A binder for this site on the bacterial enzyme dTDP-4-dehydrorhamnose 3,5-epimerase had to solve two chemical problems at once. It had to satisfy the backbone hydrogen-bonding groups along an exposed strand, and it had to cover the largely nonpolar side chains of that strand and its neighbours. Every effect on binding described here was predicted by computation, as was every structure, and none was measured.

Target sequence: MGIVGALFQPLAVIPTPGGPVLHMLRPHSPLLPDFTAGFGEIYFSEVLPGAVKAWKRHSRQTQLFAVPRGLLKIVLYDDRPGSPTRGVLCELALGRPEHYGLLRIPVGVWYGFTALGEEAALICNCADIPHDPAEGERRPPDDPAIPYAWESAAQSGER

Starting minibinder, 64 residues: GLFARVERGNLTVDIELDRDGNQVLVVVVESTPEGVLLELIFRFPTLAKAVAFAEYVVREERKQ

Here is the predicted structure of the unmutated complex.
Amino acid sequence: MGIVGALFQPLAVIPTPGGPVLHMLRPHSPLLPDFTAGFGEIYFSEVLPGAVKAWKRHSRQTQLFAVPRGLLKIVLYDDRPGSPTRGVLCELALGRPEHYGLLRIPVGVWYGFTALGEEAALICNCADIPHDPAEGERRPPDDPAIPYAWESAAQSGER
Amino acid sequence: GLFARVERGNLTVDIELDRDGNQVLVVVVESTPEGVLLELIFRFPTLAKAVAFAEYVVREERKQ
Repeated sequence: MGIVGALFQPLAVIPTPGGPVLHMLRPHSPLLPDFTAGFGEIYFSEVLPGAVKAWKRHSRQTQLFAVPRGLLKIVLYDDRPGSPTRGVLCELALGRPEHYGLLRIPVGVWYGFTALGEEAALICNCADIPHDPAEGERRPPDDPAIPYAWESAAQSGER
Repeated sequence: GLFARVERGNLTVDIELDRDGNQVLVVVVESTPEGVLLELIFRFPTLAKAVAFAEYVVREERKQ
């Protein structure tokens, strides 16, 4: 994916009468972090049209995002000391209909996101450890140390 | 506009100049016969950095 430790796996959308089944996470997925202690938590987050939630970074928790409803623009910025991809900023769309998949956001990488189009985007996050406020960091969406400009300054970051 | 394109397997790597300024984009597209799987956009301040990154991406694809 251009940033070391960031990975994307396409997920199946299975057509059925009355609506599709959207695959998400299975025990032997090649993107799964090591769950030797079990998974940490799974939650949903909604991003309203025009809302920007940025920037967040974790020192221990890995994020696995899927967007089963709507379309999300996600921006990653690698500022990890010693990373072969330090200074790289990556932008992608995640969600339906054309980009349904599982995105791994590695420890130490800054991320932010916004909903594209007029529909809210629904994120499912499968984290490998439980929420711990001591390992999370935030910066404002307009932080000059991150070389990316969002269309408008946004709400303070939420998960 | 498009400055260069490299194709390797299912991967297309484009180097483009940004319309609004002195940014250079590296657009990486992975496709199957069924369509585009993934599109990634990287932004660089100079052509030299964009070219170096595009070469890195093509090199890492070859290792897989």

The binder's fourth strand lay along the target, with Ile41 hydrogen-bonded backbone to backbone with target Glu91 and Arg43 forming a salt bridge to the same residue. On that strand, Leu37 rested on target Pro10, Leu38 on Phe8, Leu40 on Met1, Cys90 and Leu92, and Phe42 on Gly2, Val88 and Cys90. From the binder's helix, Phe53 reached target Gly2 and Val88, and Tyr56 reached Thr85. Each design was made from the baseline, the best sequence up to that point, and compared with it.

## Design 1: positions 37, 38 and 42

Glutamine in place of Leu37, glutamate in place of Leu38 and leucine in place of Phe42 came out far behind in the prediction. The original residues had covered target Pro10, Phe8 and the patch around Val88, whereas the variant could not be placed reliably. Lost nonpolar contact was a plausible cause, though no single edit could be blamed.

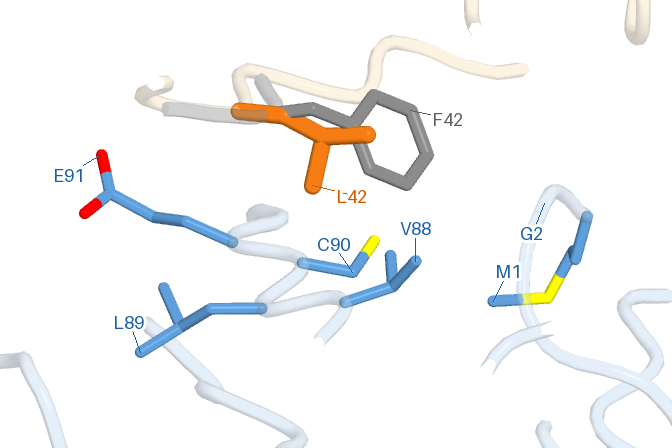
Leucine in place of Phe42, overlaid on the earlier pose near target Gly2, Val88 and Cys90, with the old side chain gray, the new one orange and target residues blue. Throughout, dashed lines are the polar contacts of just the one model drawn; some don't hold up in repeat predictions, and the text doesn't count them.

## Design 2: position 53

With leucine in place of Phe53, the design ranked far lower. The phenyl ring had lain against target Gly2 and Val88, and no dependable pose remained without it. Because leucine is also hydrophobic, the result suggested that shape mattered: glycine exposes its backbone, which a flat ring may cover better than a branched chain.

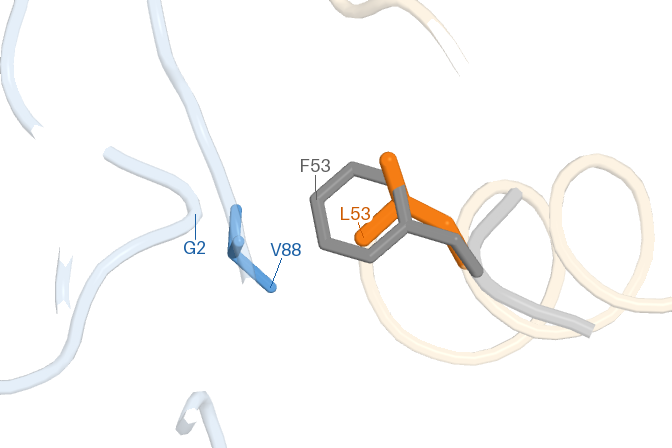
Leucine in place of Phe53, overlaid on the earlier pose beside target Gly2 and Val88.

## Design 3: position 53

Histidine in place of Phe53 gave a predicted gain and became the baseline. The imidazole met the same target residues, Gly2 and Val88, consistent with a preference for a flat ring. Its smaller size or greater polarity may have suited a spot near exposed backbone, but the unchanged partners did not reveal why it did better.

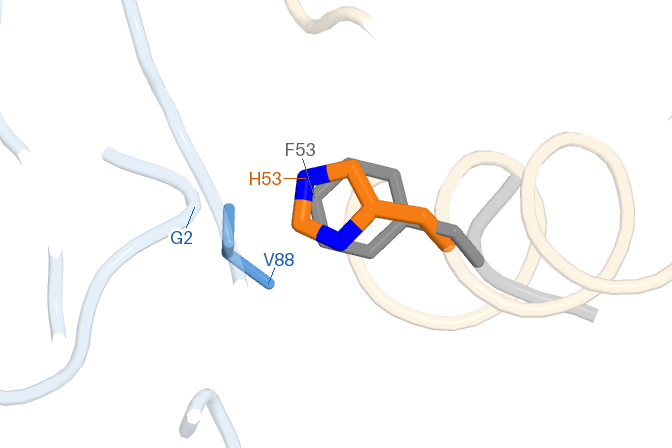
Histidine in place of Phe53, with target Gly2 and Val88.

## Design 4: position 23

Glutamate in place of Gln23 scored level with the baseline and was not kept. Neither side chain, on the binder's third strand, made lasting contact with the target. A backbone hydrogen bond appeared between binder Leu37 and target His99, without a discernible benefit.

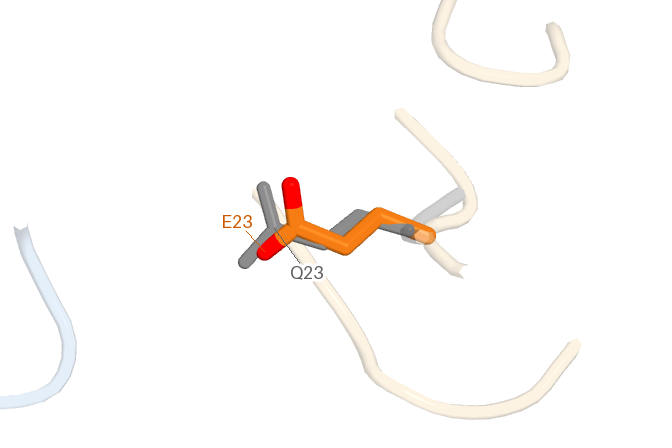
Glutamate in place of Gln23, with no target residue close enough to draw.

## Design 5: position 6

Isoleucine in place of Val6 left the ranking essentially unchanged, and valine stayed. Both are β-branched residues suited to the binder's first strand, and neither engaged the target.

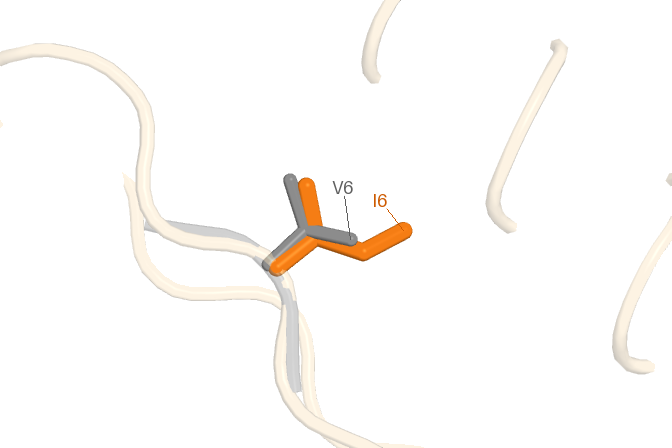
Isoleucine in place of Val6, with no target residue within drawing range.

## Design 6: positions 37, 44 and 56

A design with glycine in place of Leu37, isoleucine in place of Phe44 and phenylalanine in place of Tyr56 was far inferior by the score. Gly37 gave up target Pro10 and only grazed His99, while Ile44 lost the faint contact with target Val88. Phe56 still lay on target Gly2 and Thr85, as the baseline's tyrosine did.

Binder Arg43 gained a backbone hydrogen bond with target Leu89 and contact with Tyr148, which evidently did not compensate. Thinner packing and a more flexible strand may have been responsible, but the edits were not separated.

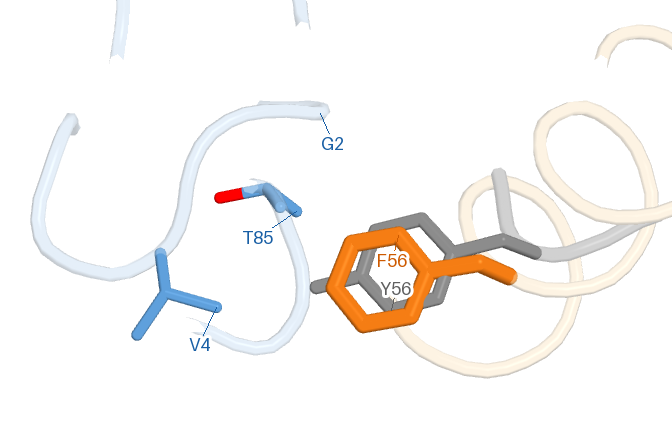
Phenylalanine in place of Tyr56, with target Gly2, Val4 and Thr85.

## Design 7: positions 38, 39 and 57

Methionine in place of Leu38, leucine in place of Glu39 and glutamate in place of Val57 produced a large predicted loss. Leu38 had rested on target Phe8, Glu39 had skimmed target residues 91 to 93, and Val57 had brushed target Gly2. The variant's position was uncertain. A charge near the nonpolar patch could have been costly, as could either strand edit.

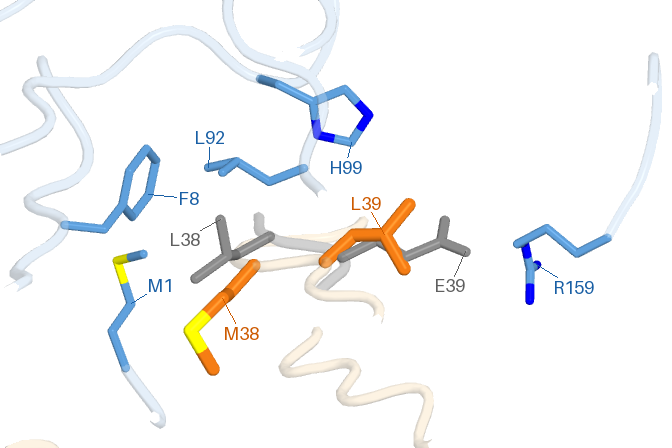
Methionine in place of Leu38 and leucine in place of Glu39, overlaid on the earlier pose near target Phe8, Leu92 and His99.

## Design 8: position 48

The design with glutamate in place of Ala48 ranked alongside the baseline, which was retained. This helix position had no steady partner on the target before or after, which probably explained why it tolerated a larger, charged residue.

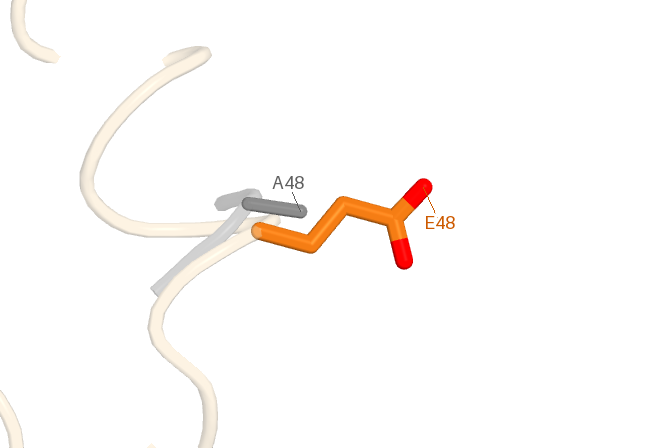
Glutamate in place of Ala48, with no target residue near enough to show.

## Design 9: positions 37, 42 and 56

Isoleucine in place of Leu37, proline in place of Phe42 and phenylalanine in place of Tyr56 together scored far below the baseline. The old residues had touched target Pro10, the Val88 patch and Thr85, respectively, and the new sequence yielded no trustworthy complex. Proline was the likeliest suspect, although it was not tested alone, since it removed the aromatic ring and fits poorly in a strand.

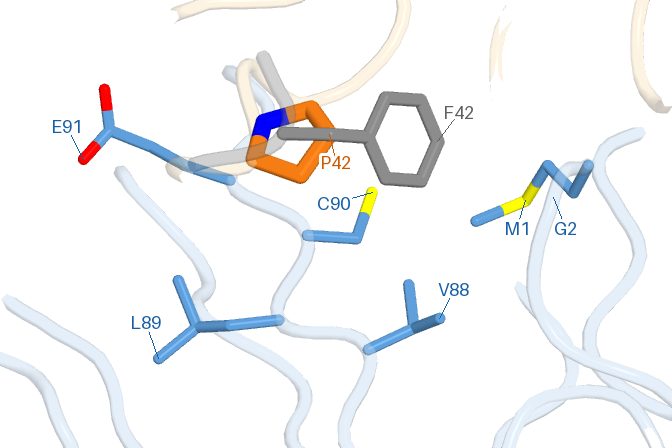
Proline in place of Phe42, overlaid on the earlier pose near target Gly2, Val88 and Cys90.

## Design 10: positions 11, 16 and 33

Valine in place of Leu11, alanine in place of Glu16 and glutamate in place of Pro33 made no appreciable difference to the prediction, and none was carried forward. These positions, on the binder's second strand and in a loop, formed no persistent target contacts in either version.

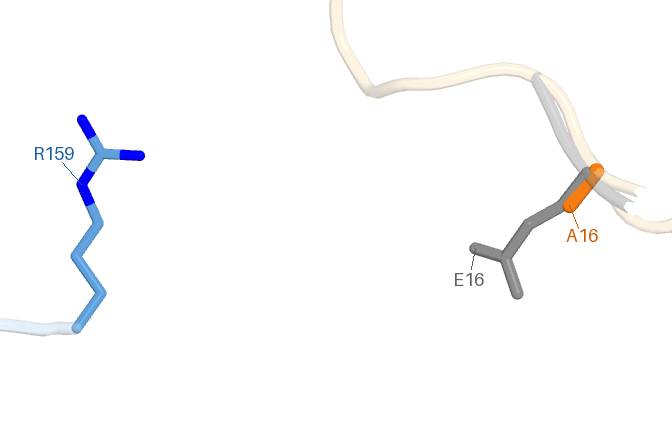
Alanine in place of Glu16, with target Arg159.

## Design 11: position 40

Phenylalanine in place of Leu40 ranked lower. The ring kept leucine's target partners, Met1, Cys90 and Leu92, and also reached Phe8, while binder Val36 picked up target Phe8, Pro10 and His99. The wider contact did not account for the loss. Possibly leucine already fitted the space and the rigid ring forced a less favourable arrangement.

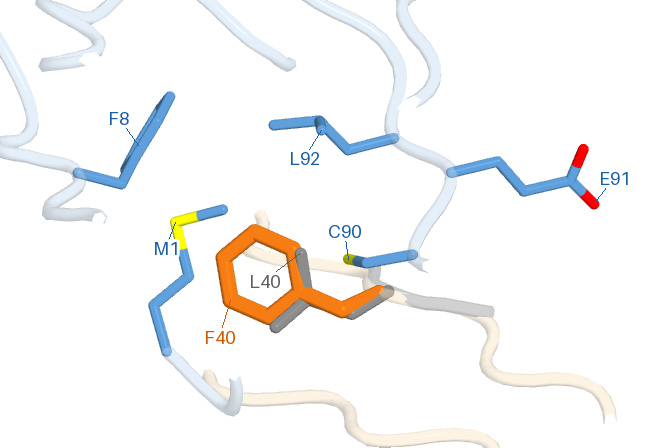
Phenylalanine in place of Leu40, among target Met1, Phe8, Cys90 and Leu92.

## Design 12: position 42

Methionine in place of Phe42 came out far behind in the prediction. Phenylalanine had spanned target Gly2, Val88 and Cys90, whereas the methionine variant had no reliable placement. As the only edit, it indicated that a flexible hydrophobic chain could not stand in for the broad, rigid ring.

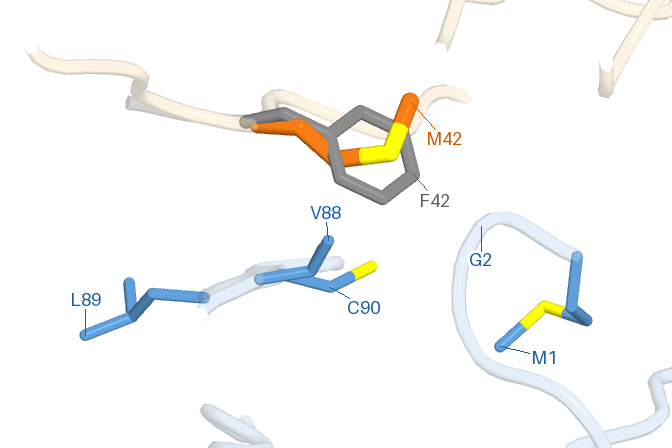
Methionine in place of Phe42, with target Met1, Gly2, Val88 and Cys90.

## Design 13: positions 39, 42 and 53

Combining tyrosine in place of Glu39, tyrosine in place of Phe42 and phenylalanine in place of His53 brought a large predicted loss. The modelled pose became unreliable, leaving nothing to compare with the old contacts around target Gly2, Val88 and Glu91. Phe53 undid an earlier gain but had supported a pose in the starting design, so suspicion also fell on the tyrosines. At position 42, a hydroxyl may have lacked room or a partner.

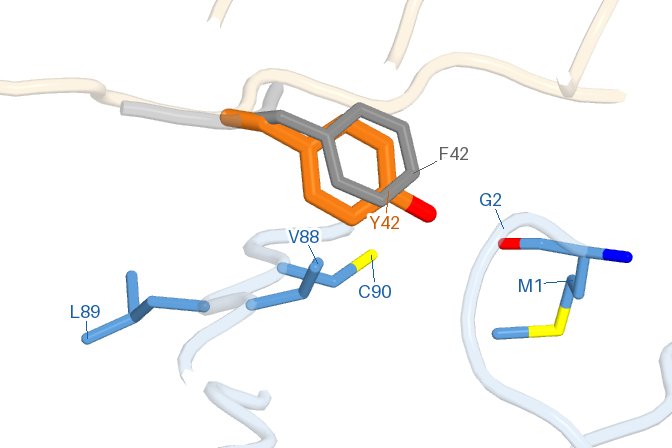
Tyrosine in place of Phe42, overlaid on the earlier pose near target Gly2, Val88 and Cys90.

## Design 14: positions 18, 47 and 55

Glutamate in place of Asp18, glutamate in place of Leu47 and lysine in place of Glu55 scored far above the baseline, and all three were carried forward. None of these positions, on the second strand and the helix, held a steady target contact before or after, so the contacts left the gain unexplained. The edits may have stabilised the binder's fold or improved its charge distribution, but their individual contributions were unknown.

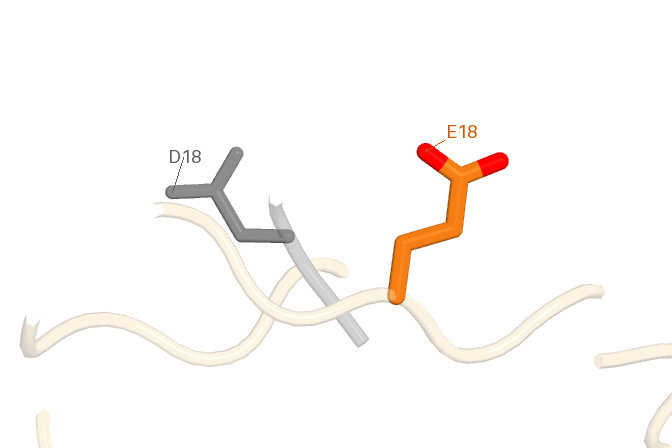
Glutamate in place of Asp18, with the old binder overlaid on the new pose and no target residue close enough to draw.

## Design 15: position 53

Arginine in place of His53 was far inferior by the score. Histidine had sat on target Gly2 and Val88, and the arginine variant could not be positioned with confidence. Taken with the leucine result, this suggested that the site favoured a compact aromatic ring, and that polarity alone was not enough.

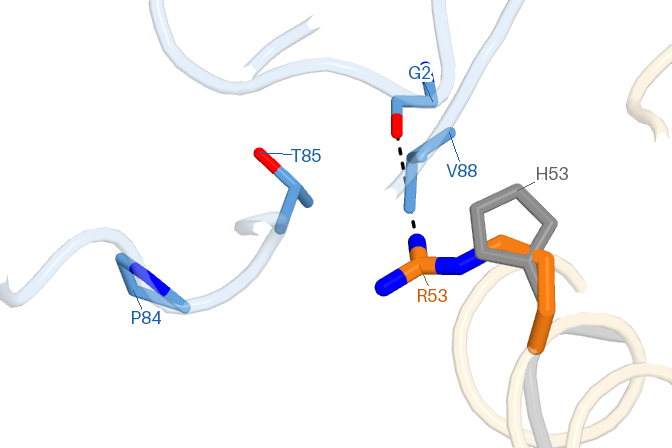
Arginine in place of His53, with target Gly2, Pro84, Thr85 and Val88.

## Design 16: position 42

With asparagine in place of Phe42, the design ranked far lower. The packing on target Gly2, Val88 and Cys90 gave way to an uncertain pose. A small polar amide presumably covered too little of this nonpolar surface.

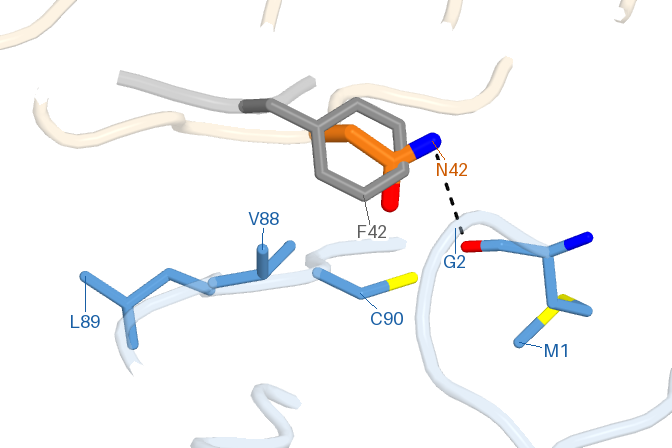
Asparagine in place of Phe42, with target Gly2, Val88 and Cys90.

## Design 17: positions 40, 42 and 43

Tyrosine in place of Leu40, asparagine in place of Phe42 and tyrosine in place of Arg43 scored below the baseline. Tyr40 kept target Met1 and Cys90 but lost Leu92. Asn42 retained only Val88 of its old packing partners and hydrogen-bonded to the backbone of target Met1 and Leu89. Tyr43 exchanged the salt bridge for a hydrogen bond to target Glu91 and lay against it and Leu89.

Binder Leu37 and Phe44 also gained contact with target Pro10 and Val88, respectively. The loss was smaller than with Asn42 alone, suggesting that one or both tyrosines partly compensated for the missing ring.

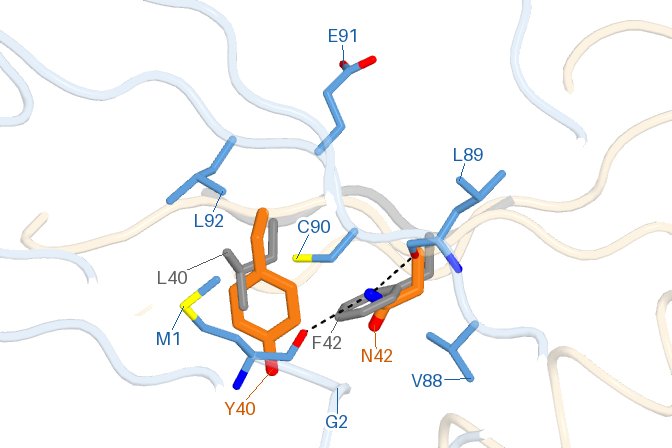
Asparagine in place of Phe42 and tyrosine in place of Leu40, with target Met1, Val88, Leu89, Cys90 and Leu92.

## Design 18: positions 43, 56 and 57

Alanine in place of Arg43, leucine in place of Tyr56 and alanine in place of Val57 came out far behind in the prediction, with no credible pose. The edits removed the charge paired with target Glu91, the ring on target Gly2 and Thr85, and a side chain that had grazed Gly2. Any of these could have contributed.

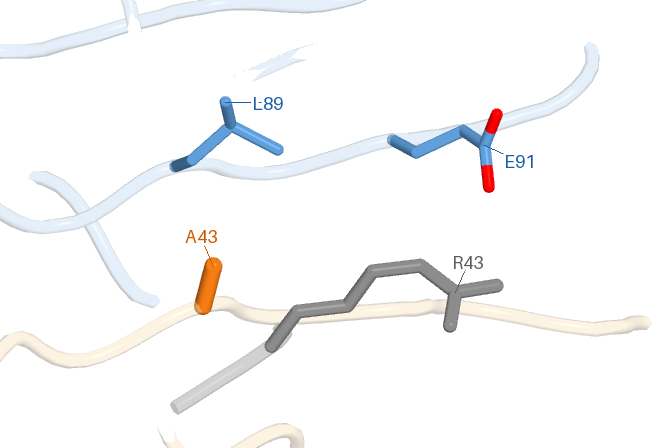
Alanine in place of Arg43, with target Leu89 and Glu91.

## Design 19: positions 16, 42 and 55

Alanine in place of Glu16, histidine in place of Phe42 and glutamate in place of Lys55 gave a large predicted loss and an unresolved placement. Only Phe42 had steadily touched the target, at Gly2, Val88 and Cys90, and Ala16 had been tolerated in design 10. A smaller, polar ring may have suited position 42 poorly, but reversing one of the edits from design 14 could also have mattered.

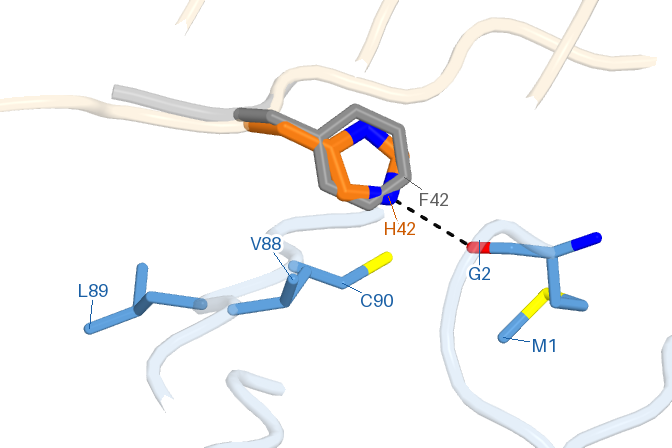
Histidine in place of Phe42, with target Gly2, Val88 and Cys90.

## The resulting binder and the target's preferences

The best sequence overall was design 14, which ranked far higher than the start and had a confidently predicted interface. It carried glutamate in place of Asp18, glutamate in place of Leu47, histidine in place of Phe53 and lysine in place of Glu55.

Final sequence: GLFARVERGNLTVDIELERDGNQVLVVVVESTPEGVLLELIFRFPTEAKAVAHAKYVVREERKQ

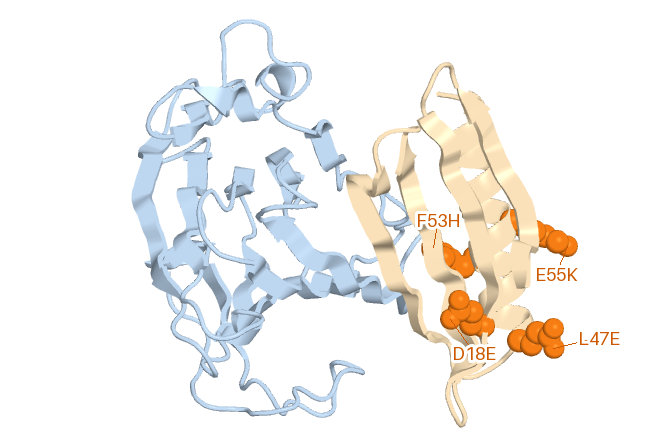
The final complex, with the target pale blue, the binder pale orange and the side chains that differ from the start as orange spheres.

The predictions favoured a binder strand paired with target Glu91 through the backbone of Ile41, with two rings covering target Gly2 and Val88. Phenylalanine was preferred at binder position 42, where every design that replaced it fell behind. At position 53, histidine was best and phenylalanine workable. Position 40 favoured leucine against target Met1, Cys90 and Leu92.

The remaining interface residues were edited only in combination, so the case for keeping them was weaker. They were Leu38 on target Phe8, Arg43 paired with Glu91, Tyr56 on Gly2 and Thr85, and Leu37, whose backbone finally bonded to target His99. Positions away from the interface were mostly tolerant, although Glu18, Glu47 and Lys55 were favoured as a set. The predictions argued against flexible or small polar side chains at position 42, leucine or arginine at position 53, and added bulk at position 40, even when it widened the contact.